The most distinctive residue of this site is an aspartate: the first of the Asp-Xaa-Asp motif that HAD-family enzymes use for catalysis. The target is a HAD domain-containing protein from Betaproteobacteria, and the sequence below may be only one domain of it. The binder is a 73-residue minibinder. Every structure and every binding outcome on this page is computed; nothing has been measured.

Target sequence: MWNLDMTILFLDFDGVLHPNGAFRHSNGKIVLDADGHDLFEHAELLAGILDPHPRVKIVLSTSWVPTLGFATAKECLPVALQRRLVGTTWQGARIKLTWDSMTRYQQINSYVARRRLTNWIAVDDNDIGWPADKRQHLVHTNEWGGLGDTKAQQNLIDWLERLKED

Starting binder: SEEEFKKRVFEEIDRANLTPSQKARFKRIFKKLFAESSPDSRYTPITYKGYDANARRILDSLLYRAYLYFRNQ

The two are predicted to dock like this:
Amino acid sequence: MWNLDMTILFLDFDGVLHPNGAFRHSNGKIVLDADGHDLFEHAELLAGILDPHPRVKIVLSTSWVPTLGFATAKECLPVALQRRLVGTTWQGARIKLTWDSMTRYQQINSYVARRRLTNWIAVDDNDIGWPADKRQHLVHTNEWGGLGDTKAQQNLIDWLERLKED
Amino acid sequence: SEEEFKKRVFEEIDRANLTPSQKARFKRIFKKLFAESSPDSRYTPITYKGYDANARRILDSLLYRAYLYFRNQ
């Protein structure tokens, strides 16, 4: 019953909510190398796409978690998205070397397999390692446009609407 | 000189075995770094996705060398 009523969205930040190109400054400041763009500029757009889908929960699938910690990564998001967060694909420093050798798909699939998820989608600009028979689970963004690209938005909307029909 | 160092960084990017897109991206990164009021600050990428191993090595090398240069001024 839980799996039938809940959909997990695996959310990346870079190349999804803003262009790829975020750097950590030694003083803790995060800077974006993308003229004319701002960090998290598409976060409110995502919140709007998800608004009709109250059962969609978010699992962070972003390098921001191992880099800055889950709490700091969570706090970067608007409250509407924070309320959807149920976890992260990051499993802690103990497995960092293994983690760093995994593709993004492998990181996501580790979570999917552990939780036996059947209803899930990933929003990510990184498609390396995605098997052909799993590509229906990927909303593949361009690293520059992210969710600002209307095709990516429509792909996500279409996927979410099909889950309602089930 | 500082201007000579900056010029050499851009020349090294141009000579590097990088795609034109990667070269343009690296030049934007260093243009922003050099415009900082404290360019001796260390910057590290939060993610390397979209970079092959060669591009990652070159970026890290240049960022570190710029950090060392400006720290020692």
């Amino acid at each position: 019953m839980w799996n039938l009523d809940m959909t997990i969205l695996f959310l990346d930040f870079d190349g999804v909510l803003h262009p790829n190109g975020a750097f950590r400054h030694s003083n803790g400041k995060i800077v974006l190398d993308a003229d004319g763009h701002d960090l998290f500029e598409h976060a409110e757009l995502l919140a709007g796409i998800l608004d009709p889908h109250p059962r969609v929960k978010i699992v962070l699938s972003t390098s921001w978690v191992p880099t800055l910690g889950f709490a700091t990564a969570k706090e970067c998001l608007p409250v509407a998205l924070q309320r959807r967060l149920v976890g992260t694909t990051w499993q802690g420093a103990r497995i960092k070397l293994t983690w760093d050798s995994m593709t993004r798909y492998q990181q996501i699939n580790s979570y999917v397999a552990r939780r036996r998820l059947t209803n899930w989608i990933a929003v990510d600009d990184n498609d390396i390692g995605w098997p052909a028979d799993k590509r229906q689970h990927l909303v593949h963004t361009n690293e520059w446009g992210g969710l600002g690209d209307t095709k990516a938005q429509q792909n996500l909307i279409d996927w979410l609407e099909r889950l309602k029909e089930d | 000189s500082e201007e000579e160092f900056k010029k050499r960084v851009f020349e090294e990017i141009d000579r590097a075995n990088l795609t034109p897109s990667q070269k343009a991206r690296f030049k934007r990164i260093f243009k922003k770094l050099f415009a900082e009021s404290s360019p001796d600050s260390r910057y590290t990428p939060i993610t390397y996705k979209g970079y092959d191993a060669n591009a990652r090595r070159i970026l890290d090398s240049l960022l570190y060398r710029a950090y060392l240069y400006f720290r020692n001024q």

That aspartate is the target's Asp12. Asp14, Asp124 and Asp125 lie close by, with the target's Arg104 as a positive neighbor. Beside this acidic pocket, target strands carry Phe23, His25 and Val31, a greasier surface, edged by Asp33 and Asp35. In the starting model, binder Lys49 reaches into the pocket, helix 2 lies over Phe23 and Asp33, and the stretch from binder Arg42 to Ile46 pairs with the target through its backbone. Each step below tries one or more swaps on the incumbent, the best design so far, which at first is the starting binder.

## Step 1: Lys32Gln/Lys49Glu

Predicted binding change for Lys32Gln/Lys49Glu: a decrease, so the incumbent stays. Lys32, on helix 2, forms salt bridges with the target's Asp33 and Asp35 and hydrogen-bonds to the backbone of Leu32. Lys49, in a loop, bridges to Asp12, Asp124 and Asp125. The model finds no reliable placement for either new side chain. The likely reason is charge: glutamine is neutral and glutamate is negative, and both face acids. The two effects can't be separated.

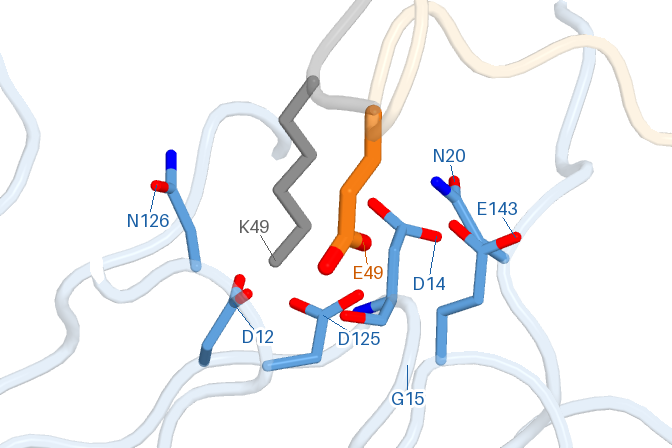
Lys49Glu on the binder, with the new side chain (orange) laid onto the earlier pose (old side chain gray) beside target residues Asp12, Asp14, Asp125 and Asn126 (blue). The close-ups each come from a single predicted structure, whose polar contacts are dashed; the discussion ignores those that don't recur across predictions.

## Step 2: Ile29Phe/Arg42Ile/Asn72Arg

Looked at Ile29Phe/Arg42Ile/Asn72Arg. Predicted call: weaker binding than the incumbent, which is kept. Ile29, on helix 2, sits against the target's Phe23 and Asp33. Arg42, in a loop, pairs backbone to backbone with Ser26, and Asn72, on helix 3, has no lasting contact. None of the three replacements can be placed with confidence, so the contacts don't show which swap does the harm.

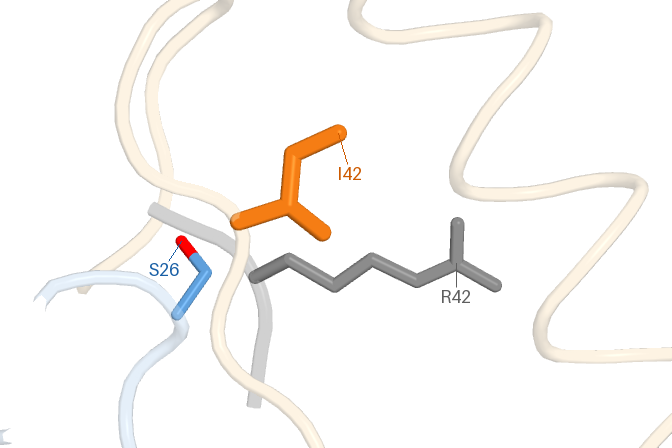
Arg42Ile on the binder, near the target's Ser26.

## Step 3: Glu36Leu/Tyr43Trp/Ala53Glu

Glu36Leu/Tyr43Trp/Ala53Glu and its expected consequence for complex formation: a large gain. All three swaps go into the new incumbent. On helix 2, Glu36 touches nothing steadily, whereas Leu36 rests on the target's Val31. On strand 1, Tyr43 covers His25 and Val31, and Trp43 covers those plus Phe23 and Arg24. Residue 53, on helix 3, makes no target contact before or after. Elsewhere, binder Arg25 gains a salt bridge with Asp33 and Leu59 now meets Phe23, while Lys49 loses its bridge to Asp124. More nonpolar and aromatic surface over a greasy patch probably helps, though no single swap can claim the gain.

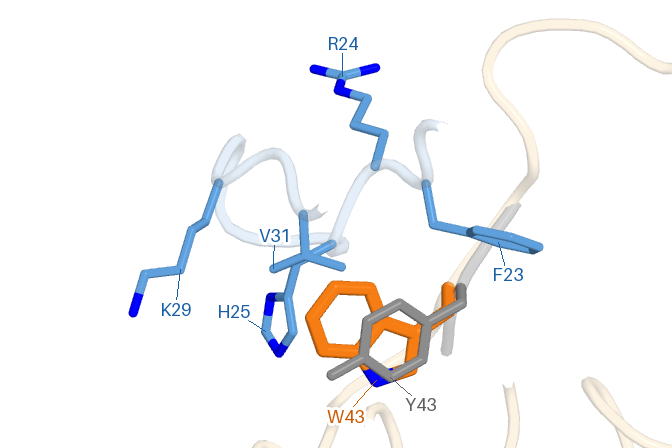
Tyr43Trp on the binder, over the target's Phe23, Arg24, His25 and Val31.

## Step 4: Thr47Ser/Ala66Ile

Per the model, Thr47Ser/Ala66Ile probably raises affinity for the target, and both swaps are carried forward. Residue 47, in a loop, only grazes the target's Asp14 and Ser63 with either side chain. Residue 66, on helix 3, is clear of the target throughout. The visible differences are at Ile46, whose backbone regains a hydrogen bond to Ser63 and whose side chain now reaches Leu68. The swapped residues' own contacts don't explain the improvement.

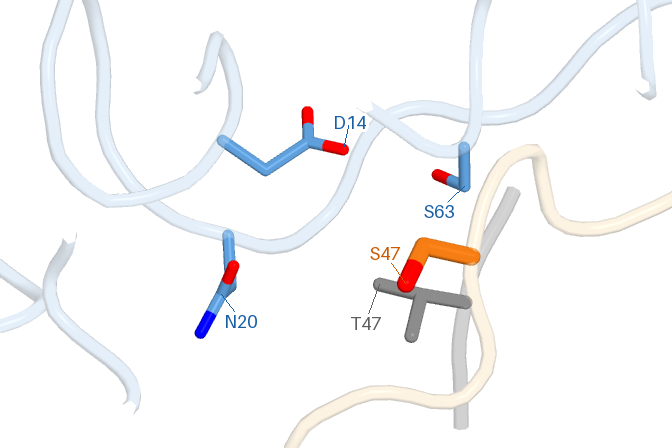
Thr47Ser on the binder, near the target's Asp14, Asn20 and Ser63.

## Step 5: Ile29His/Arg42Thr/Trp43Tyr

Predicted binding change for Ile29His/Arg42Thr/Trp43Tyr: a large decrease. The incumbent stands. Before the swaps, Ile29 rests on the target's Phe23 and Asp33, Arg42 holds Ser26 through its backbone, and Trp43 spans Phe23, Arg24, His25 and Val31. Afterward the model can't settle any of the three. Histidine is more polar than isoleucine, and tyrosine is smaller than tryptophan, so poorer cover of Phe23 is a plausible cause, but the swaps remain tangled together.

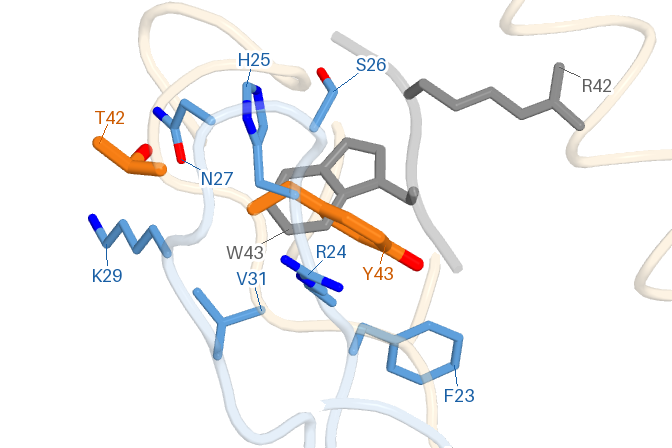
Trp43Tyr and Arg42Thr on the binder, laid onto the earlier pose near the target's Phe23, Arg24, His25, Ser26 and Val31.

## Step 6: Leu36Ile/Arg42Tyr/Ile46Val

Looked at Leu36Ile/Arg42Tyr/Ile46Val. Predicted call: reduced binding, and the incumbent is unchanged. Ile36 still meets the target's Val31, and Tyr42 keeps both backbone links to Ser26. The loop residue 46 changes more. Its backbone pairing with Ala22 survives, but Val46 loses Leu68 and the backbone hydrogen bond to Ser63, while picking up Ile30. Valine is smaller than isoleucine, which may explain the lost reach.

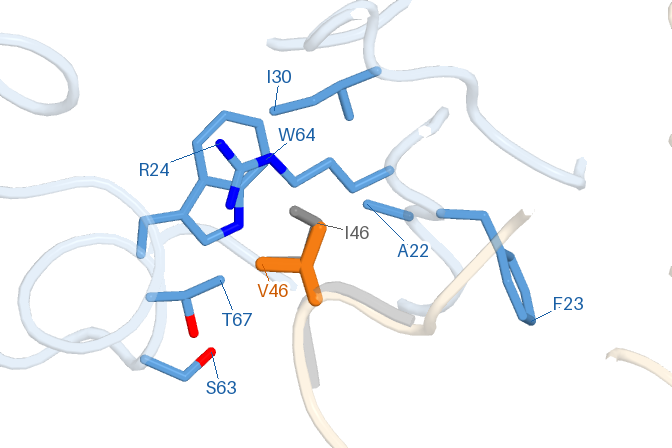
Ile46Val on the binder, among the target's Ala22, Phe23, Ile30, Ser63, Trp64 and Thr67.

## Step 7: Leu36Val/Pro45Val

Leu36Val/Pro45Val and its modelled consequence for complex formation: a large loss. Neither swap is kept. Leu36 sits firmly on the target's Val31, but Val36 only skims Val31 and His25. On strand 1, residue 45 stays against Phe23 as proline or valine. Ile46 also loses Leu68. Valine's shorter side chain at position 36 is the likelier weakness, though the pairing leaves that unproven.

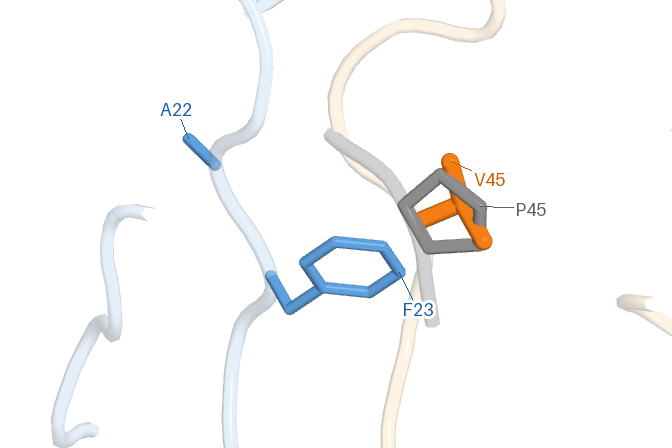
Pro45Val on the binder, near the target's Ala22 and Phe23.

## Step 8: Thr44Asp/Ile46Tyr

Per the model, Thr44Asp/Ile46Tyr probably lowers affinity for the target by a wide margin, so the incumbent remains. Thr44, on strand 1, pairs with Arg24 through its backbone. Ile46 does the same with Ala22 and nestles among Phe23, Trp64 and Leu68. Neither replacement gets a trustworthy position. Tyrosine is bulkier and more polar than isoleucine, which may suit this mostly nonpolar spot badly; the share owed to Asp44 is unknown.

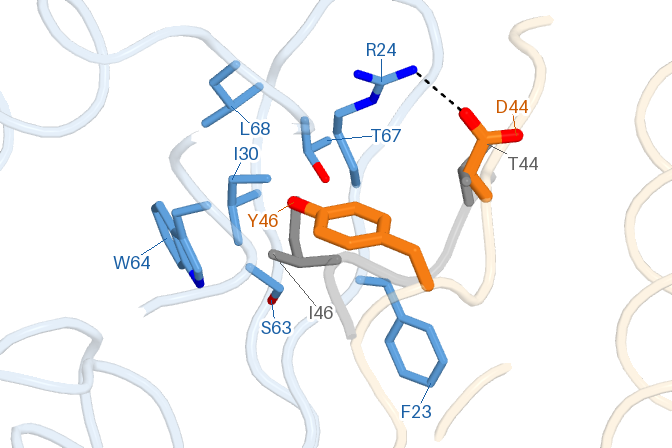
Ile46Tyr and Thr44Asp on the binder, near the target's Phe23, Arg24, Ile30, Trp64 and Leu68.

## Step 9: Ser41Asn/Trp43Met/Leu63Trp

Predicted binding change for Ser41Asn/Trp43Met/Leu63Trp: a large decrease, leaving the incumbent in place. Ser41, in a loop, hydrogen-bonds to the target's His25. Trp43 blankets the strand residues from Phe23 to His25 along with Val31, and Leu63, on helix 3, leans on Phe23. The interface is no longer modelled reliably at any of these positions. Methionine lacks tryptophan's broad aromatic surface, a reasonable partial explanation, but three swaps at once hide the main cause.

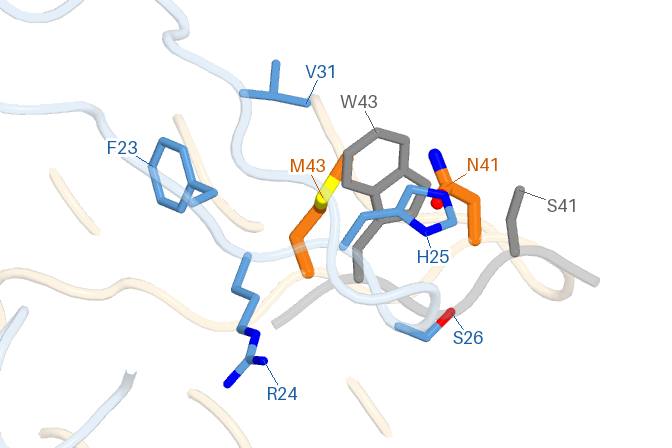
Trp43Met and Ser41Asn on the binder, near the target's Phe23, Arg24, His25 and Val31.

## Step 10: Phe34Leu/Thr44Ser

Looked at Phe34Leu/Thr44Ser. Predicted call: better binding, and both swaps join the incumbent. Residue 34, on helix 2, has no steady target contact in either form. Residue 44 keeps its backbone pairing with the target's Arg24. Elsewhere, Arg25 gains a hydrogen bond to the backbone of Asn20, and the backbone of Lys49 bonds to Asn20 too. Ile46 trades its Leu68 contact and Ser63 hydrogen bond for packing against Ser63. How the swaps bring this about isn't evident from the contacts.

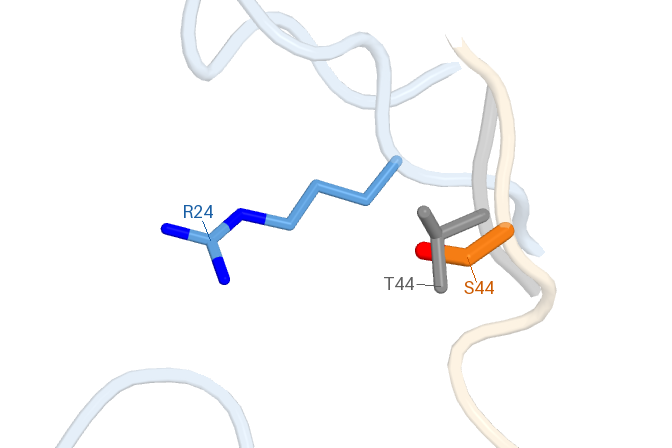
Thr44Ser on the binder, beside the target's Arg24.

## Step 11: Leu36Ile/Trp43Tyr/Ser44Asn

Leu36Ile/Trp43Tyr/Ser44Asn and its predicted consequence for complex formation: a loss. The incumbent is retained. Ile36 still touches the target's Val31, and Asn44 still pairs with Arg24. Tyr43 keeps Phe23, His25 and Val31 but drops Arg24, in line with its smaller ring. Helix 2 also loses two hydrogen bonds to the target's backbone, from Arg28 to Asp33 and from Lys32 to Leu32. Tyrosine's reduced cover may contribute, but isn't isolated.

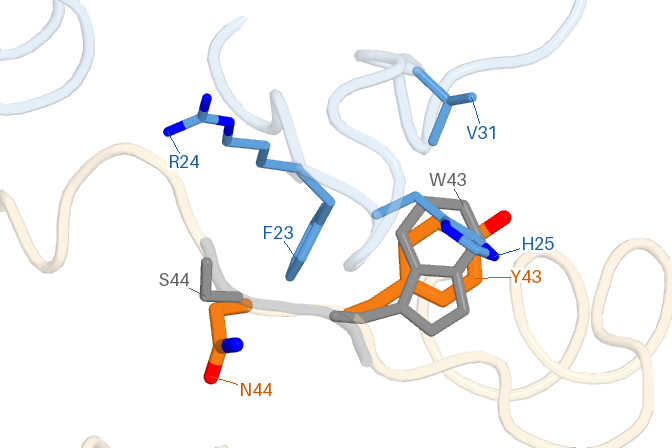
Trp43Tyr and Ser44Asn on the binder, near the target's Phe23, Arg24, His25 and Val31.

## Step 12: Arg28Glu/Leu33Glu

Per the model, Arg28Glu/Leu33Glu probably cuts affinity for the target sharply, and the incumbent holds. Both residues are on helix 2. Arg28 forms a salt bridge with Asp33, and Leu33 lies against Phe23. Neither glutamate can be placed with confidence. One would set negative against negative at Asp33, and the other would put a charge on an aromatic surface; either could plausibly hurt.

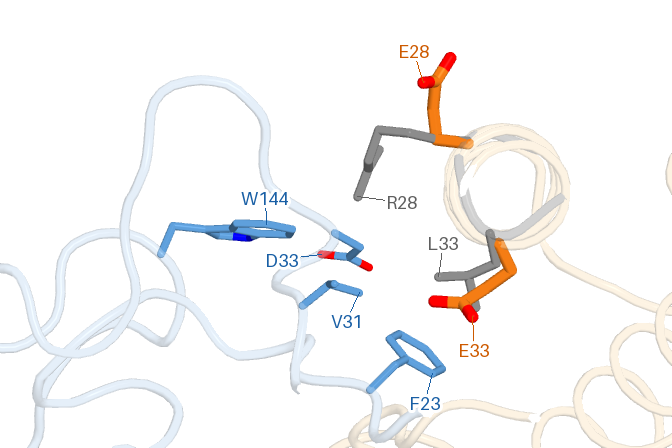
Leu33Glu and Arg28Glu on the binder, laid onto the earlier pose near the target's Phe23, Val31, Asp33 and Trp144.

## Step 13: Arg8Lys/Ser44Thr

Predicted binding change for Arg8Lys/Ser44Thr: essentially none, so the incumbent carries on. Residue 8, on helix 1, is away from the target and stays positively charged. Thr44 preserves the backbone pairing with the target's Arg24. The only contact lost is Ile46 against Ile30. The quiet result fits a position that works mainly through its backbone.

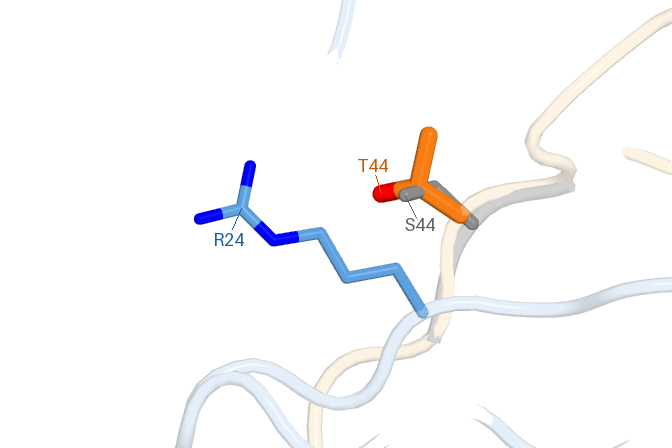
Ser44Thr on the binder, beside the target's Arg24.

## Step 14: Leu36Ala/Ile46Phe

Looked at Leu36Ala/Ile46Phe. Predicted call: much weaker binding; the incumbent stays. Ala36 merely brushes the target's Val31 and Lys29. Phe46 keeps its pairing with Ala22 and actually touches more residues, including Phe23, Arg24, Thr67 and Leu68. Those extra contacts don't account for the drop. Alanine's small side chain, leaving Val31 poorly covered, is the more natural suspect.

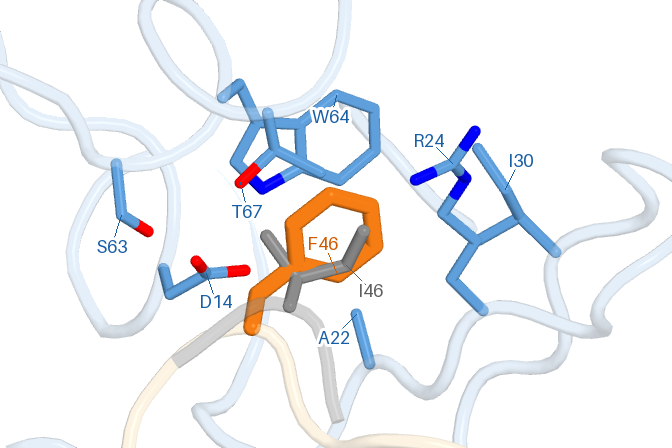
Ile46Phe on the binder, among the target's Ala22, Arg24, Ile30, Ser63, Trp64 and Thr67.

## Step 15: Arg25Gly/Ile46Leu

Arg25Gly/Ile46Leu and its computed consequence for complex formation: a loss, with the incumbent kept. Arg25, on helix 2, bridges to the target's Asp33 and Glu143, hydrogen-bonds to the backbone of Asn20 and lies against Trp144. Gly25 does none of this. Leu46 holds its place, keeping Ala22, Ile30 and Trp64 and adding Arg24, Thr67 and Leu68. Losing arginine's charge is the probable reason.

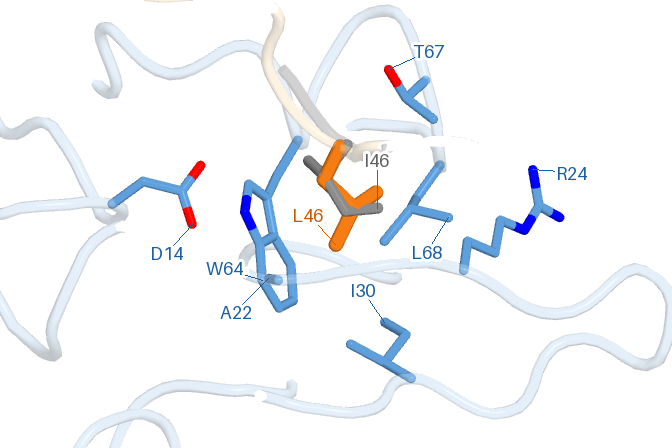
Ile46Leu on the binder, among the target's Ala22, Arg24, Ile30, Trp64, Thr67 and Leu68.

## Step 16: Ser44Leu/Pro45Val

Per the model, Ser44Leu/Pro45Val probably leaves affinity for the target about where it was, and the incumbent is not replaced. Leu44 keeps the pairing with Arg24 and adds Thr67. Val45 stays on Phe23, as proline does. Ile46 gains Phe23 and Arg24, while Arg28 loses its hydrogen bond to the backbone of Asp33. Gains and losses may roughly cancel.

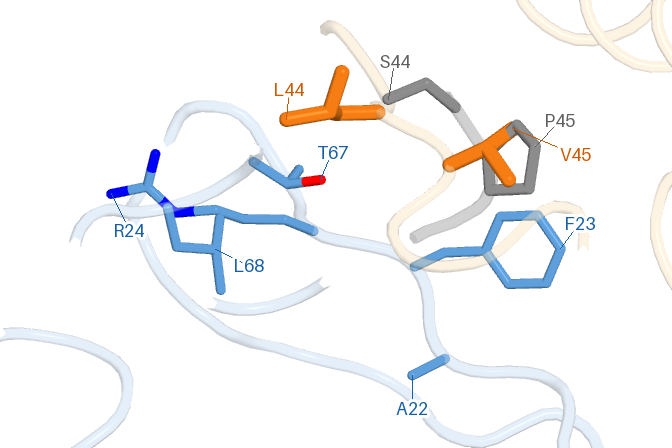
Ser44Leu and Pro45Val on the binder, near the target's Ala22, Phe23, Arg24 and Thr67.

## Step 17: Arg42Met/Ile46Leu

Predicted binding change for Arg42Met/Ile46Leu: about none, and the incumbent is left as it is. Met42 keeps both backbone links to the target's Ser26, so arginine's side chain seems dispensable here. Leu46 again pairs with Ala22 and sits on Ile30 and Trp64, adding Arg24 and Thr67. Leucine and isoleucine are similar in size and greasiness, which fits the flat result.

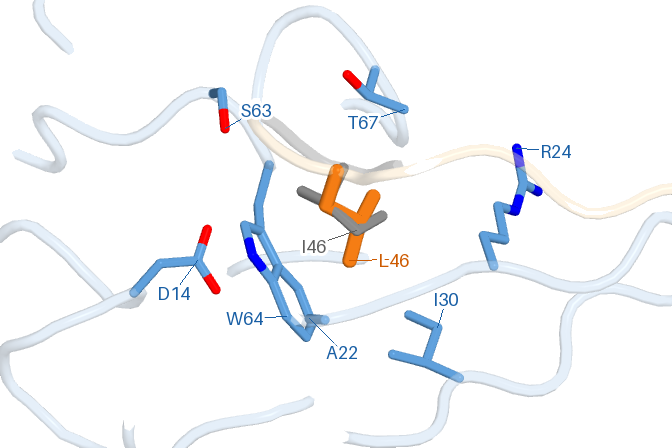
Ile46Leu on the binder, among the target's Ala22, Arg24, Ile30, Ser63, Trp64 and Thr67.

## Where the design ends up

The best design is the incumbent from step 10. It differs from the start by Phe34Leu, Glu36Leu, Tyr43Trp, Thr44Ser, Thr47Ser, Ala53Glu and Ala66Ile, and is predicted to bind far better.

Final binder: SEEEFKKRVFEEIDRANLTPSQKARFKRIFKKLLALSSPDSRWSPISYKGYDENARRILDSLLYRIYLYFRNQ

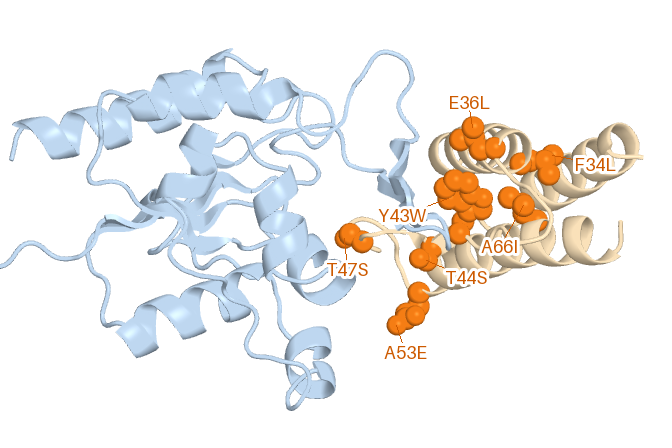
The whole final complex, with the target in pale blue, the binder in pale orange and the side chains that differ from the start as orange spheres.

## What this target wants from a binder

The predictions favor positive charge toward the target's acids. Lysine at binder position 49 serves Asp12 and Asp125, while Arg25, Arg28 and Lys32 serve the edge around Asp33, Asp35 and Glu143. Every step that removes or reverses one of these charges is predicted to lose binding, though always alongside another swap.

Over Phe23 and Val31, they favor nonpolar cover: isoleucine at 29, leucine at 33, 36 and 63, and a broad aromatic at 43, with tryptophan looking better than tyrosine. Isoleucine, valine and alanine at 36 all appear only in losing combinations. Glutamate or histidine facing Phe23 looks like a poor bet.

Position 46 favors a mid-sized greasy side chain. Isoleucine works and leucine seems equivalent, while valine, tyrosine and phenylalanine each come with a loss that can't be pinned on them alone. Positions 42 and 44 contribute mostly through their backbones and tolerate some variety: methionine at 42, and threonine or leucine at 44, cost little. Valine at 45 is tolerated in one pairing and part of a large loss in another, so proline is the safer choice. Finally, swaps at 34, 47, 53 and 66 came along with gains while making little or no target contact, and their individual worth is still open.